# Editing a nanobody against a bacterial ABM domain protein

The nanobody covered a surface of its target, a bacterial ABM domain-containing protein, where a helical stretch ran alongside β-strands. It was a largely polar patch, with a leucine and two tyrosines set among charged side chains and glutamines. All structures and outcomes here were computed, and none was measured.

Target sequence: MSIGRVTVLEFQSPEDVDAAEAYYEKIRDQAFPTLELVLNIRTGPTSLMSIATYPSYDAAARNLPARQVFQKEVRARVTDTFYHEGDITYFFQNAVPVVEKERQP

Starting nanobody: QVQLQESGGGLVQAGGSLRLSCKASGIILSNFDVTWYRQAPGKERELVALIFGSGSRYTVDSVKGRFTISRDNVQNTVYLEMNNLKPEDTAVYYCNAFGFRLADEYWGQGTQVTVSS

The predicted pose of the binder on its target:
Amino acid sequence: MSIGRVTVLEFQSPEDVDAAEAYYEKIRDQAFPTLELVLNIRTGPTSLMSIATYPSYDAAARNLPARQVFQKEVRARVTDTFYHEGDITYFFQNAVPVVEKERQP
Amino acid sequence: QVQLQESGGGLVQAGGSLRLSCKASGIILSNFDVTWYRQAPGKERELVALIFGSGSRYTVDSVKGRFTISRDNVQNTVYLEMNNLKPEDTAVYYCNAFGFRLADEYWGQGTQVTVSS
């Protein structure tokens, strides 16, 4: 069954959060081919919570070397981190796309 | 000085059992993702089992139900319990520790497992 990994990161600066996300976007499709969904939440100016989902622990484990490369690349930007992973036991998504980009005047 | 020391390998008959140990000094293994890899002659190194720093565990399908990974925080040791061993399990088994906080990575020297038919 699907699993989720929750990673919480504290960065040196807001610019470091931006840089880490830009790097992730650049490599995401090549590095993490089994990824189903990733959701990043800025919980503060230098704080990021990332939720990634995979169809199984096997699928997530196949991406482990690439995840470690990412962690090494962003290491200098990060001051603290922790993570948890486990089975996704409840999922609901409304049909309304609340995460669509807001139009600017 | 960080060291990972594997032990518990050896020669065993098919159907037999072994327990591999990866004992660490210089780091606390519960702060690391710890992975057992194996490499058979002429083959690429492959992931076998993983215990995350959180304690969540994973084994690949080819050994699921036969191999179990575990951690003893008092002994600072990760184990691989291998049951119902088959000749295709013959390989050098390596312990790897990867620290998410510092992105530091350590490898043991490996321990040979040989399963005779």

Numbering is sequential along each chain and follows no antibody scheme. At the start, the binder's CDR2 reached from target Tyr57 and Leu64 on the helical side to Tyr83 and Glu85 on the strand. CDR3 lay against target Gln68, Gln71 and Arg75, with salt bridges to Lys72 and Asp80. Each design was made from the best one so far, the incumbent.

## L50K

L50K appeared detrimental to predicted binding. Binder Leu50 had rested on target Leu64, and with lysine the complex could not be modelled reliably. Burying a charge against a leucine was probably too costly.

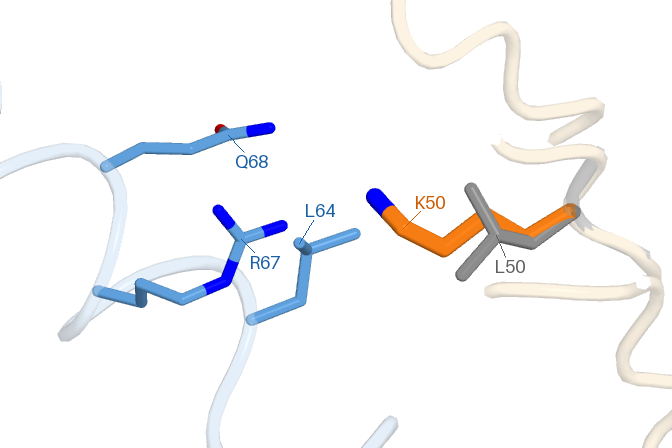
L50K overlaid on the earlier pose near target Leu64, Arg67 and Gln68, with the old side chain gray, the new one orange and the target's residues blue. Each close-up shows one of several predicted models, with close polar atoms joined by dashes; the text follows the consensus of the predictions, so the two can differ.

## G53L+N96G+F98H+L102E

The G53L+N96G+F98H+L102E variant was predicted to engage the target far less strongly than the incumbent. Binder Phe98 had lain across target Gln68, Gln71 and Lys72, and the backbone of binder Gly53 had hydrogen-bonded to target Tyr83. A smaller, polar histidine may have covered the helix poorly, but no dependable pose emerged to show it.

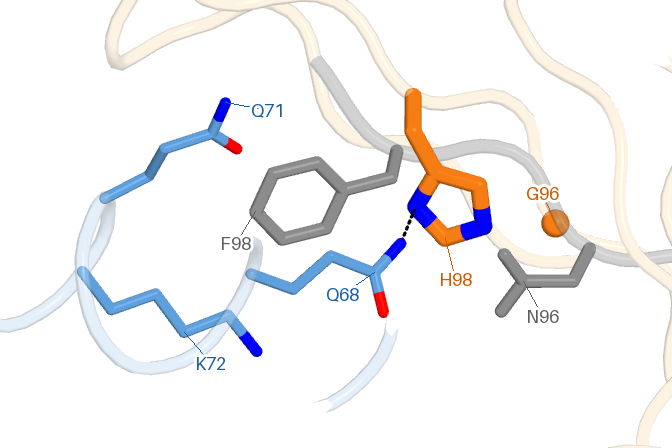
F98H and N96G beside target Gln68, Gln71 and Lys72.

## D33Q+G53Y+S54K

D33Q+G53Y+S54K was computed to be sharply affinity-lowering. Binder Asp33 and Gly53 had hydrogen-bonded to target Tyr83, and binder Ser54 to target Glu85. The variant's placement was uncertain, though three larger side chains could well have crowded the strand.

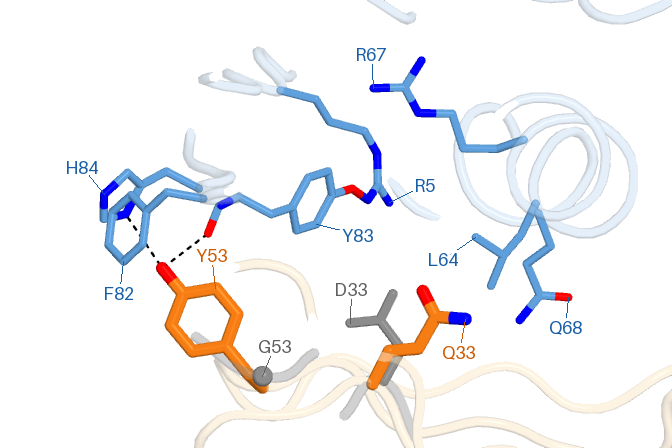
D33Q and G53Y near target Leu64, Arg67 and Tyr83.

## S56R+Y58I+F98W+E105P

S56R+Y58I+F98W+E105P rendered the modelled binder far less sticky toward the target. It replaced binder Ser56, bonded to target Glu85, along with two aromatics on the helical side and the glutamate paired with target Lys72. With no trustworthy pose, the blame could not be divided.

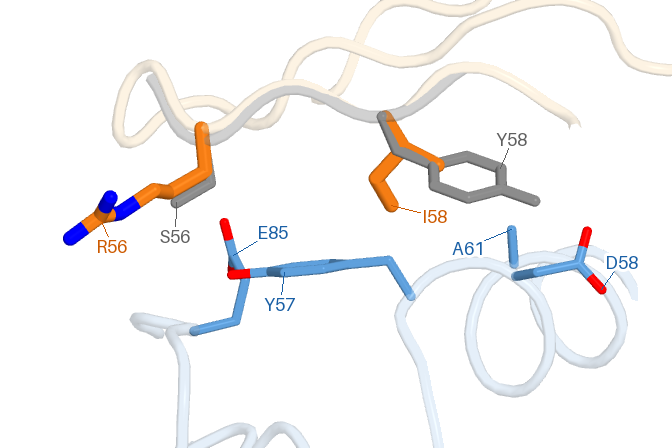
Y58I and S56R overlaid on the earlier pose, with target Tyr57, Asp58, Ala61 and Glu85.

## F52I+Y58W+F100W

F52I+Y58W+F100W appeared beneficial to predicted binding and became the incumbent. Binder Trp100 reached target Thr81 as well as Tyr83. Binder Trp58 still covered target Tyr57, Asp58 and Ala61, though without the tyrosine's hydrogen bond. Binder Ile52 kept target Tyr83 but let go of Glu85, which also lost its bonds to binder Ser54 and Ser56. The broader rings plausibly outweighed these losses.

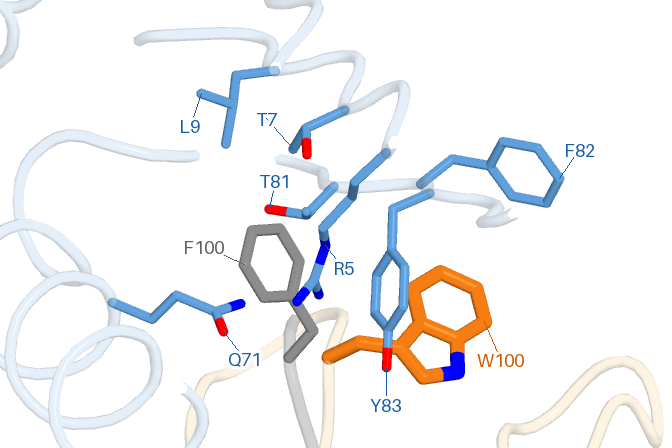
F100W among target Gln71, Thr81, Phe82 and Tyr83.

## D33R+R101F+L102F

With D33R+R101F+L102F, the binder was expected to engage far more weakly than the incumbent. Phenylalanine could not replace the salt bridge from binder Arg101 to target Asp80, while binder Asp33 and Leu102 had only grazed the target. The charge reversal may also have mattered, but the complex was too uncertain to tell.

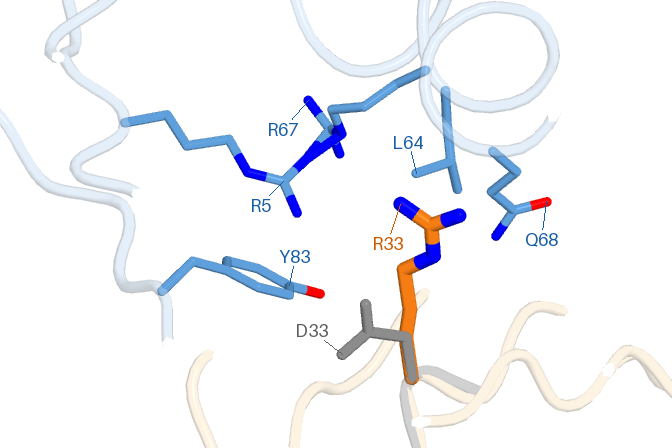
D33R overlaid on the earlier pose, near target Arg5, Arg67, Gln68 and Tyr83.

## D33P+T35H+L50Y+L102F

The prediction classed D33P+T35H+L50Y+L102F as strongly affinity-lowering. All four original residues had made only glancing contacts, so lost interactions explained little, and no convincing pose was found. Histidine and tyrosine may have been too bulky beside target Leu64, or proline may have distorted CDR1.

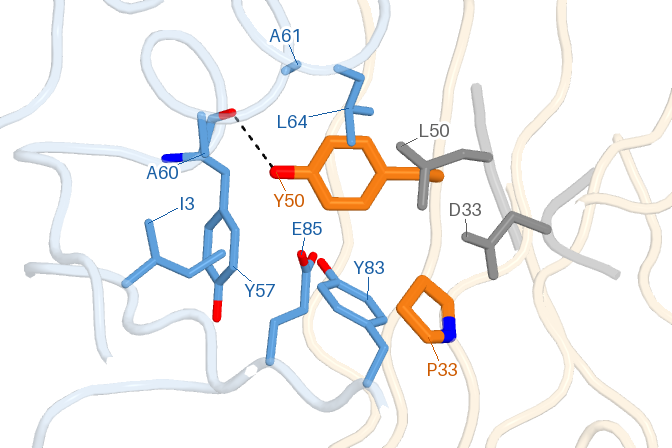
L50Y and D33P with target Ala61, Leu64 and Tyr83.

## S54Y+N96S+R101W

S54Y+N96S+R101W left the binder far less sticky in the prediction. Binder Ser54 had no lasting partner and Asn96 merely brushed target Gln68, so the one clear interaction removed was the salt bridge to target Asp80. A large aromatic may have suited that spot poorly, although the variant could not be placed with confidence.

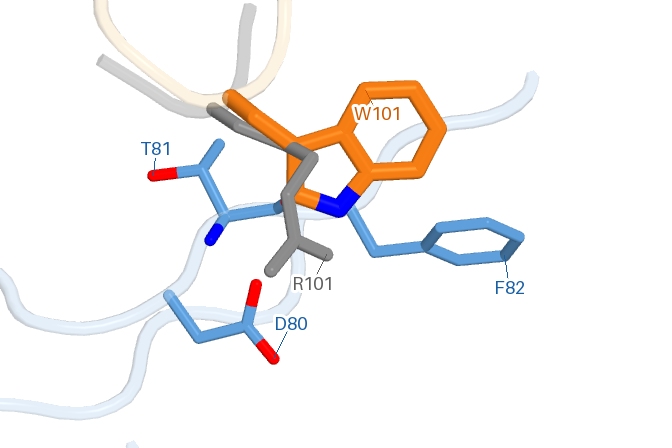
R101W beside target Asp80, Thr81 and Phe82.

## S56R

S56R appeared highly beneficial to predicted binding and was carried forward. Binder Ser56 had been idle in the incumbent, whereas arginine lay against target Tyr57 and formed a salt bridge with Asp87. Its length and flat, charged tip suit an aromatic ring next to a carboxylate. The same edit had earlier been part of a losing combination, which shows how little a group's result says about one member.

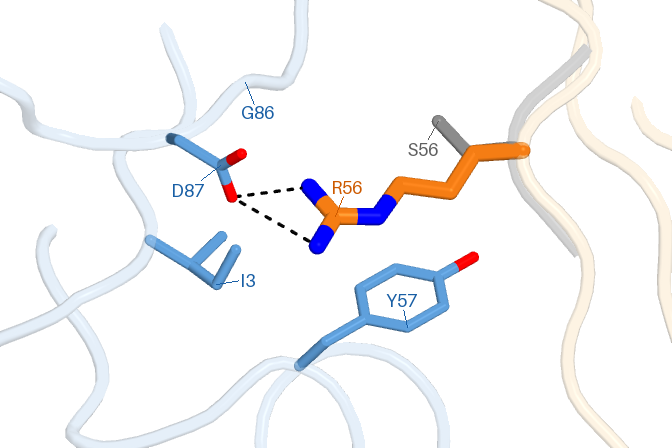
S56R with the old binder overlaid on the new pose, near target Ile3, Tyr57 and Asp87.

## L50P+N96D+F98G+D104E

The L50P+N96D+F98G+D104E variant was computed to engage far less strongly than the incumbent. Glycine removed the binder's ring from target Gln68, Gln71 and Lys72, and proline replaced the leucine on target Ala61 and Leu64. No reliable complex resulted, probably reflecting lost packing or a disturbed backbone.

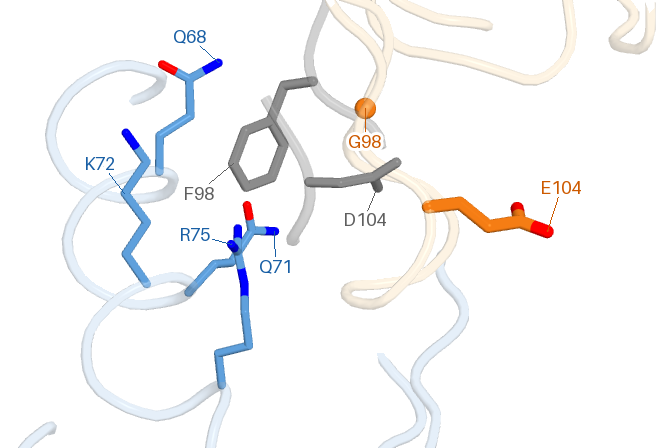
F98G and D104E with target Gln68, Gln71, Lys72 and Arg75.

## L50Q+F98V+R101S+A103P

L50Q+F98V+R101S+A103P was predicted to be severely affinity-lowering. Binder Leu50 and Phe98 had packed against the helix, while Arg101 and Ala103 had made backbone hydrogen bonds to target Thr81 and Arg75, respectively. Disturbing all these contacts together probably explained the lack of a settled pose.

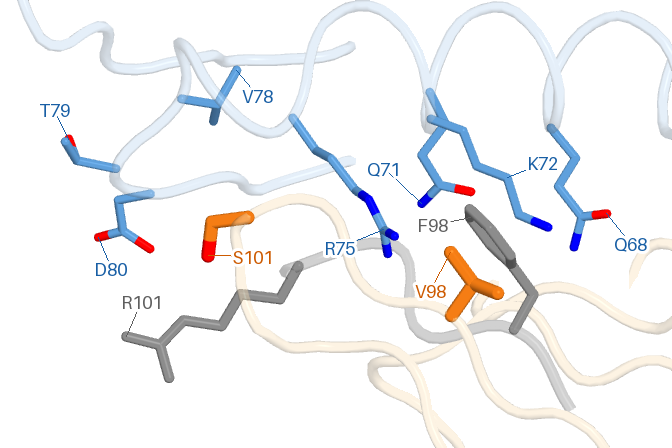
F98V and R101S near target Gln71, Lys72, Arg75 and Asp80.

## L50I+R57T+R101Q

L50I+R57T+R101Q made the modelled binder less sticky. Binder Ile50 held target Leu64 but lost Ala61, and binder Gln101 offered target Asp80 a hydrogen bond in place of a salt bridge, without the backbone bond to Thr81. Binder Thr57 skimmed target Tyr57, as arginine had. Elsewhere, binder Trp58 gained contact with target Asp58, and binder Asp33 left target Leu64. Several small losses may have added up.

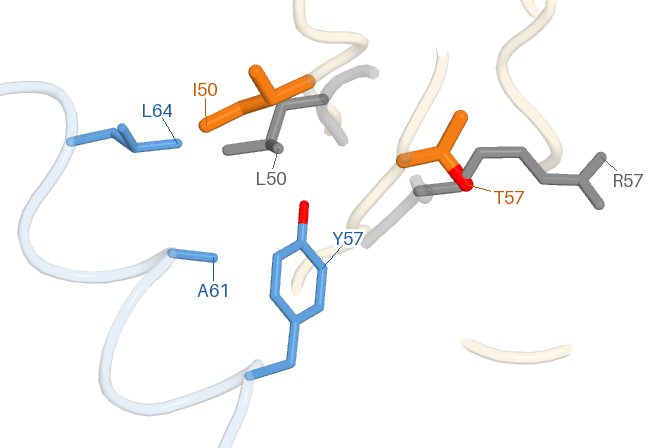
L50I and R57T beside target Tyr57, Ala61 and Leu64.

## R56K+N96T+W100F

R56K+N96T+W100F appeared very detrimental to predicted binding. Binder Arg56 had linked target Tyr57 and Asp87, and binder Trp100 had covered target Phe82 and Tyr83. The new pose was unreliable, but the result suggested that keeping charge and aromatic character might not suffice without the same reach.

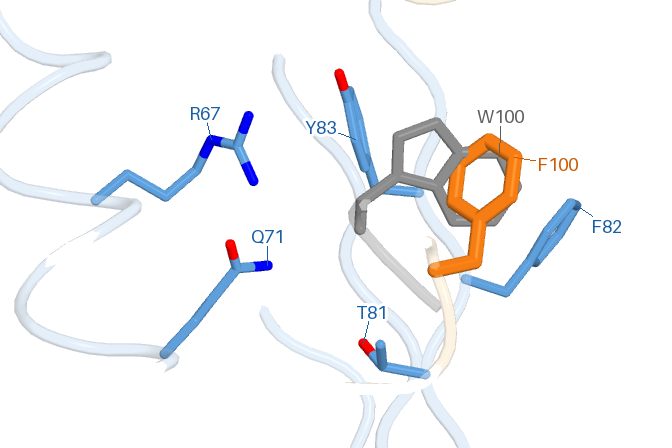
W100F among target Arg67, Gln71, Phe82 and Tyr83.

## L29S+R101Q+D104E

The L29S+R101Q+D104E variant was predicted to engage more strongly than the incumbent, and replaced it. Binder Gln101 hydrogen-bonded to target Asp80, so the salt bridge was evidently dispensable. Neither Ser29 nor Glu104 of the binder touched the target consistently. Binder Asp33 gained a hydrogen bond to target Gln68, and binder Trp100 settled against target Leu64 and Arg67 while losing a backbone bond to Gln71. The benefit may therefore have been indirect.

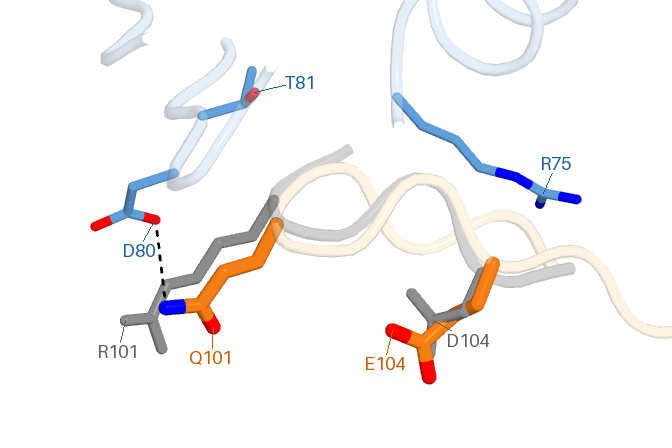
R101Q and D104E with target Arg75, Asp80 and Thr81.

## L50I+I52V+R57T+L102Y

L50I+I52V+R57T+L102Y was computed to be affinity-enhancing and became the incumbent. Binder Ile50 retained target Ala61 and Leu64, binder Val52 retained target Glu85, and binder Thr57 stayed peripheral. Binder Tyr102 added a faint touch on target Thr79, while binder Trp100 lost target Thr81. These contacts did not explain the gain, or why L50I and R57T fared better in this company.

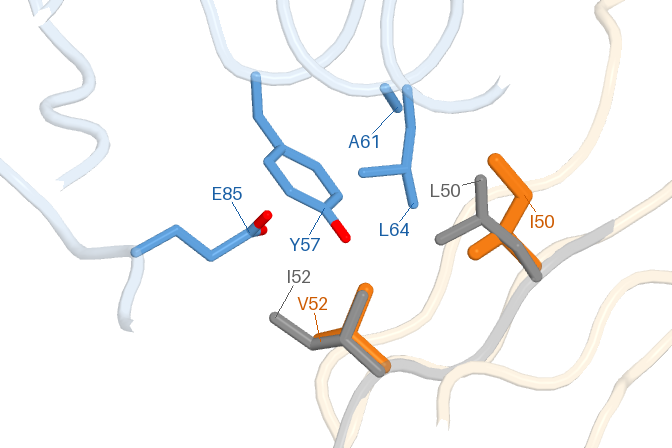
L50I and I52V near target Tyr57, Ala61, Leu64 and Glu85.

## I50F+Y102A+E105I

I50F+Y102A+E105I rendered the binder much less sticky in the model. Binder Ile105 still touched target Lys72 but could not pair with its charge, and binder Phe98 lost that lysine too. Binder Phe50 reached no new partners, and Ala102 no longer grazed target Thr79. The missing salt bridge was a likely contributor, though it was not tested alone.

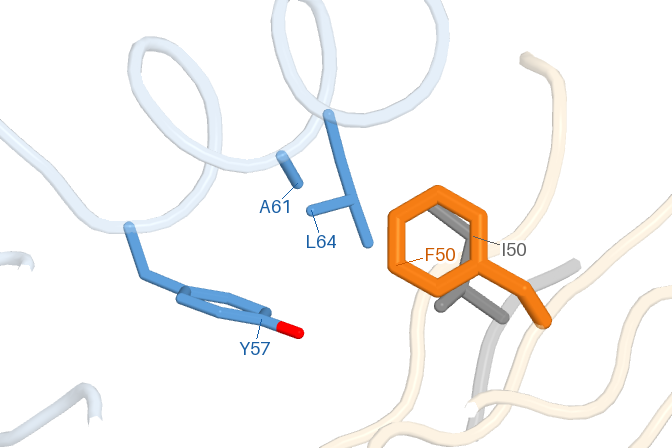
I50F beside target Tyr57, Ala61 and Leu64.

## I50F+W100F+A103L+E105L

I50F+W100F+A103L+E105L appeared highly damaging to predicted binding. Binder Trp100 had spanned from target Leu64, Arg67, Gln68 and Gln71 across to Tyr83, and binder Ala103 had nestled against target Gln71, Lys72 and Arg75. No credible pose remained. A smaller ring, a crowding leucine and the loss of the salt bridge to target Lys72 could each have contributed.

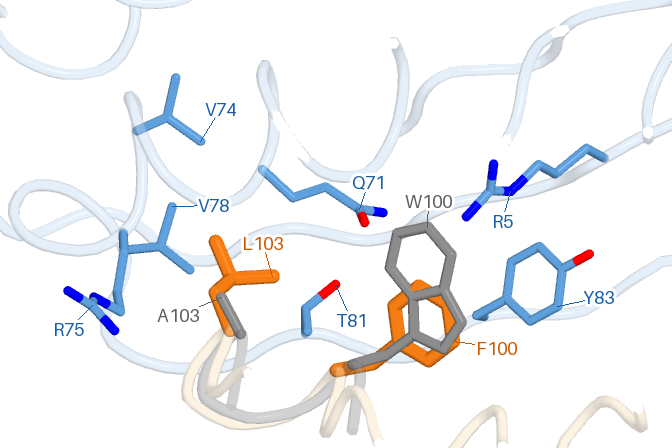
W100F and A103L near target Gln71, Arg75, Thr81 and Tyr83.

## R56K+W58F+Q101A+Y102W

The R56K+W58F+Q101A+Y102W variant was expected to engage far less strongly than the incumbent. Binder Lys56 stayed on target Tyr57 but missed Asp87. Binder Phe58 lost target Tyr57 and the hydrogen bond that tryptophan by then made to target Asp58. Binder Ala101 gave up the bonds to target Asp80 and Thr81, and binder Trp102 remained marginal. A new salt bridge from binder Lys64 to target Asp58 apparently could not compensate.

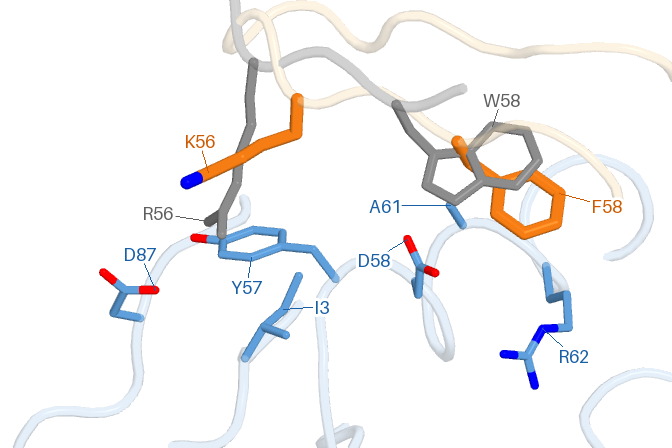
W58F and R56K with target Tyr57, Asp58, Arg62 and Asp87.

## R56M+T57F+W58K+F98Q

The prediction marked R56M+T57F+W58K+F98Q as greatly affinity-lowering. The binder shifted, with its Met56 spreading over the helix but forfeiting the salt bridge to target Asp87. Binder Lys58 left target Tyr57, and binder Gln98 hydrogen-bonded to target Gln68 and Arg75. CDR1 also gained polar contacts, yet these bonds, which must compete with water, seemingly did not repay the loss of the arginine and two well-seated rings.

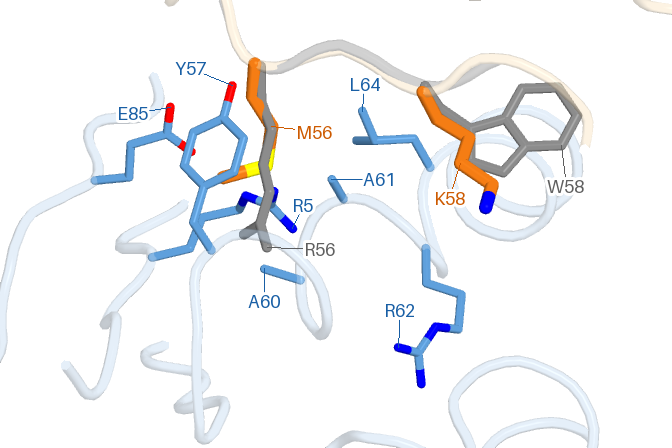
R56M and W58K with the old binder overlaid on the new pose, near target Tyr57, Ala61, Arg62 and Glu85.

## The resulting nanobody and what the predictions favor

The best design was the one produced by L50I+I52V+R57T+L102Y, and it was predicted to bind far better than the start. In all, it carried L29S+L50I+F52V+S56R+R57T+Y58W+F100W+R101Q+L102Y+D104E.

Final nanobody: QVQLQESGGGLVQAGGSLRLSCKASGIISSNFDVTWYRQAPGKERELVAIIVGSGRTWTVDSVKGRFTISRDNVQNTVYLEMNNLKPEDTAVYYCNAFGWQYAEEYWGQGTQVTVSS

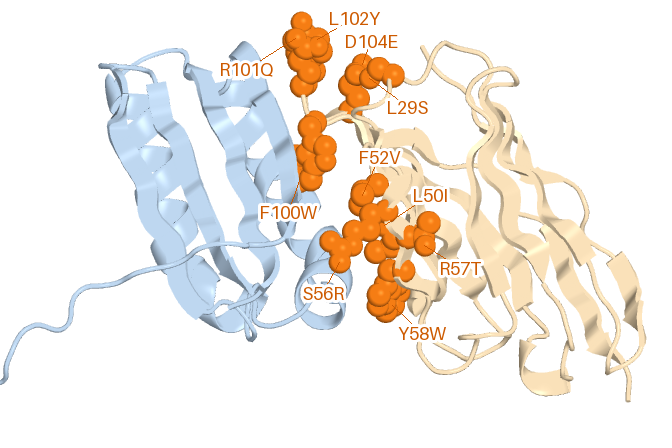
The whole final complex, with the target pale blue, the binder pale orange and the side chains that differ from the start as orange spheres.

The predictions most clearly favored arginine at binder position 56, against target Tyr57 and Asp87, the only gain traced to a single edit. Combined edits pointed to three binder aromatics: Trp58 over target Tyr57, Ala61 and Arg62, Phe98 across target Gln68, Gln71 and Lys72, and Trp100 between the helix and target Tyr83. They also favored leucine or isoleucine at binder position 50 against target Leu64, a hydrogen-bond donor such as glutamine or arginine at 101 for target Asp80, a small residue at 103, and glutamate at 105 for target Lys72.

The predictions disfavored lysine against target Leu64. Less certainly, since those edits came in groups, they disfavored shrinking the three aromatics, exchanging binder Arg56 for lysine or methionine, placing a ring at binder position 50 or 101, enlarging binder Gly53, and introducing proline at the interface.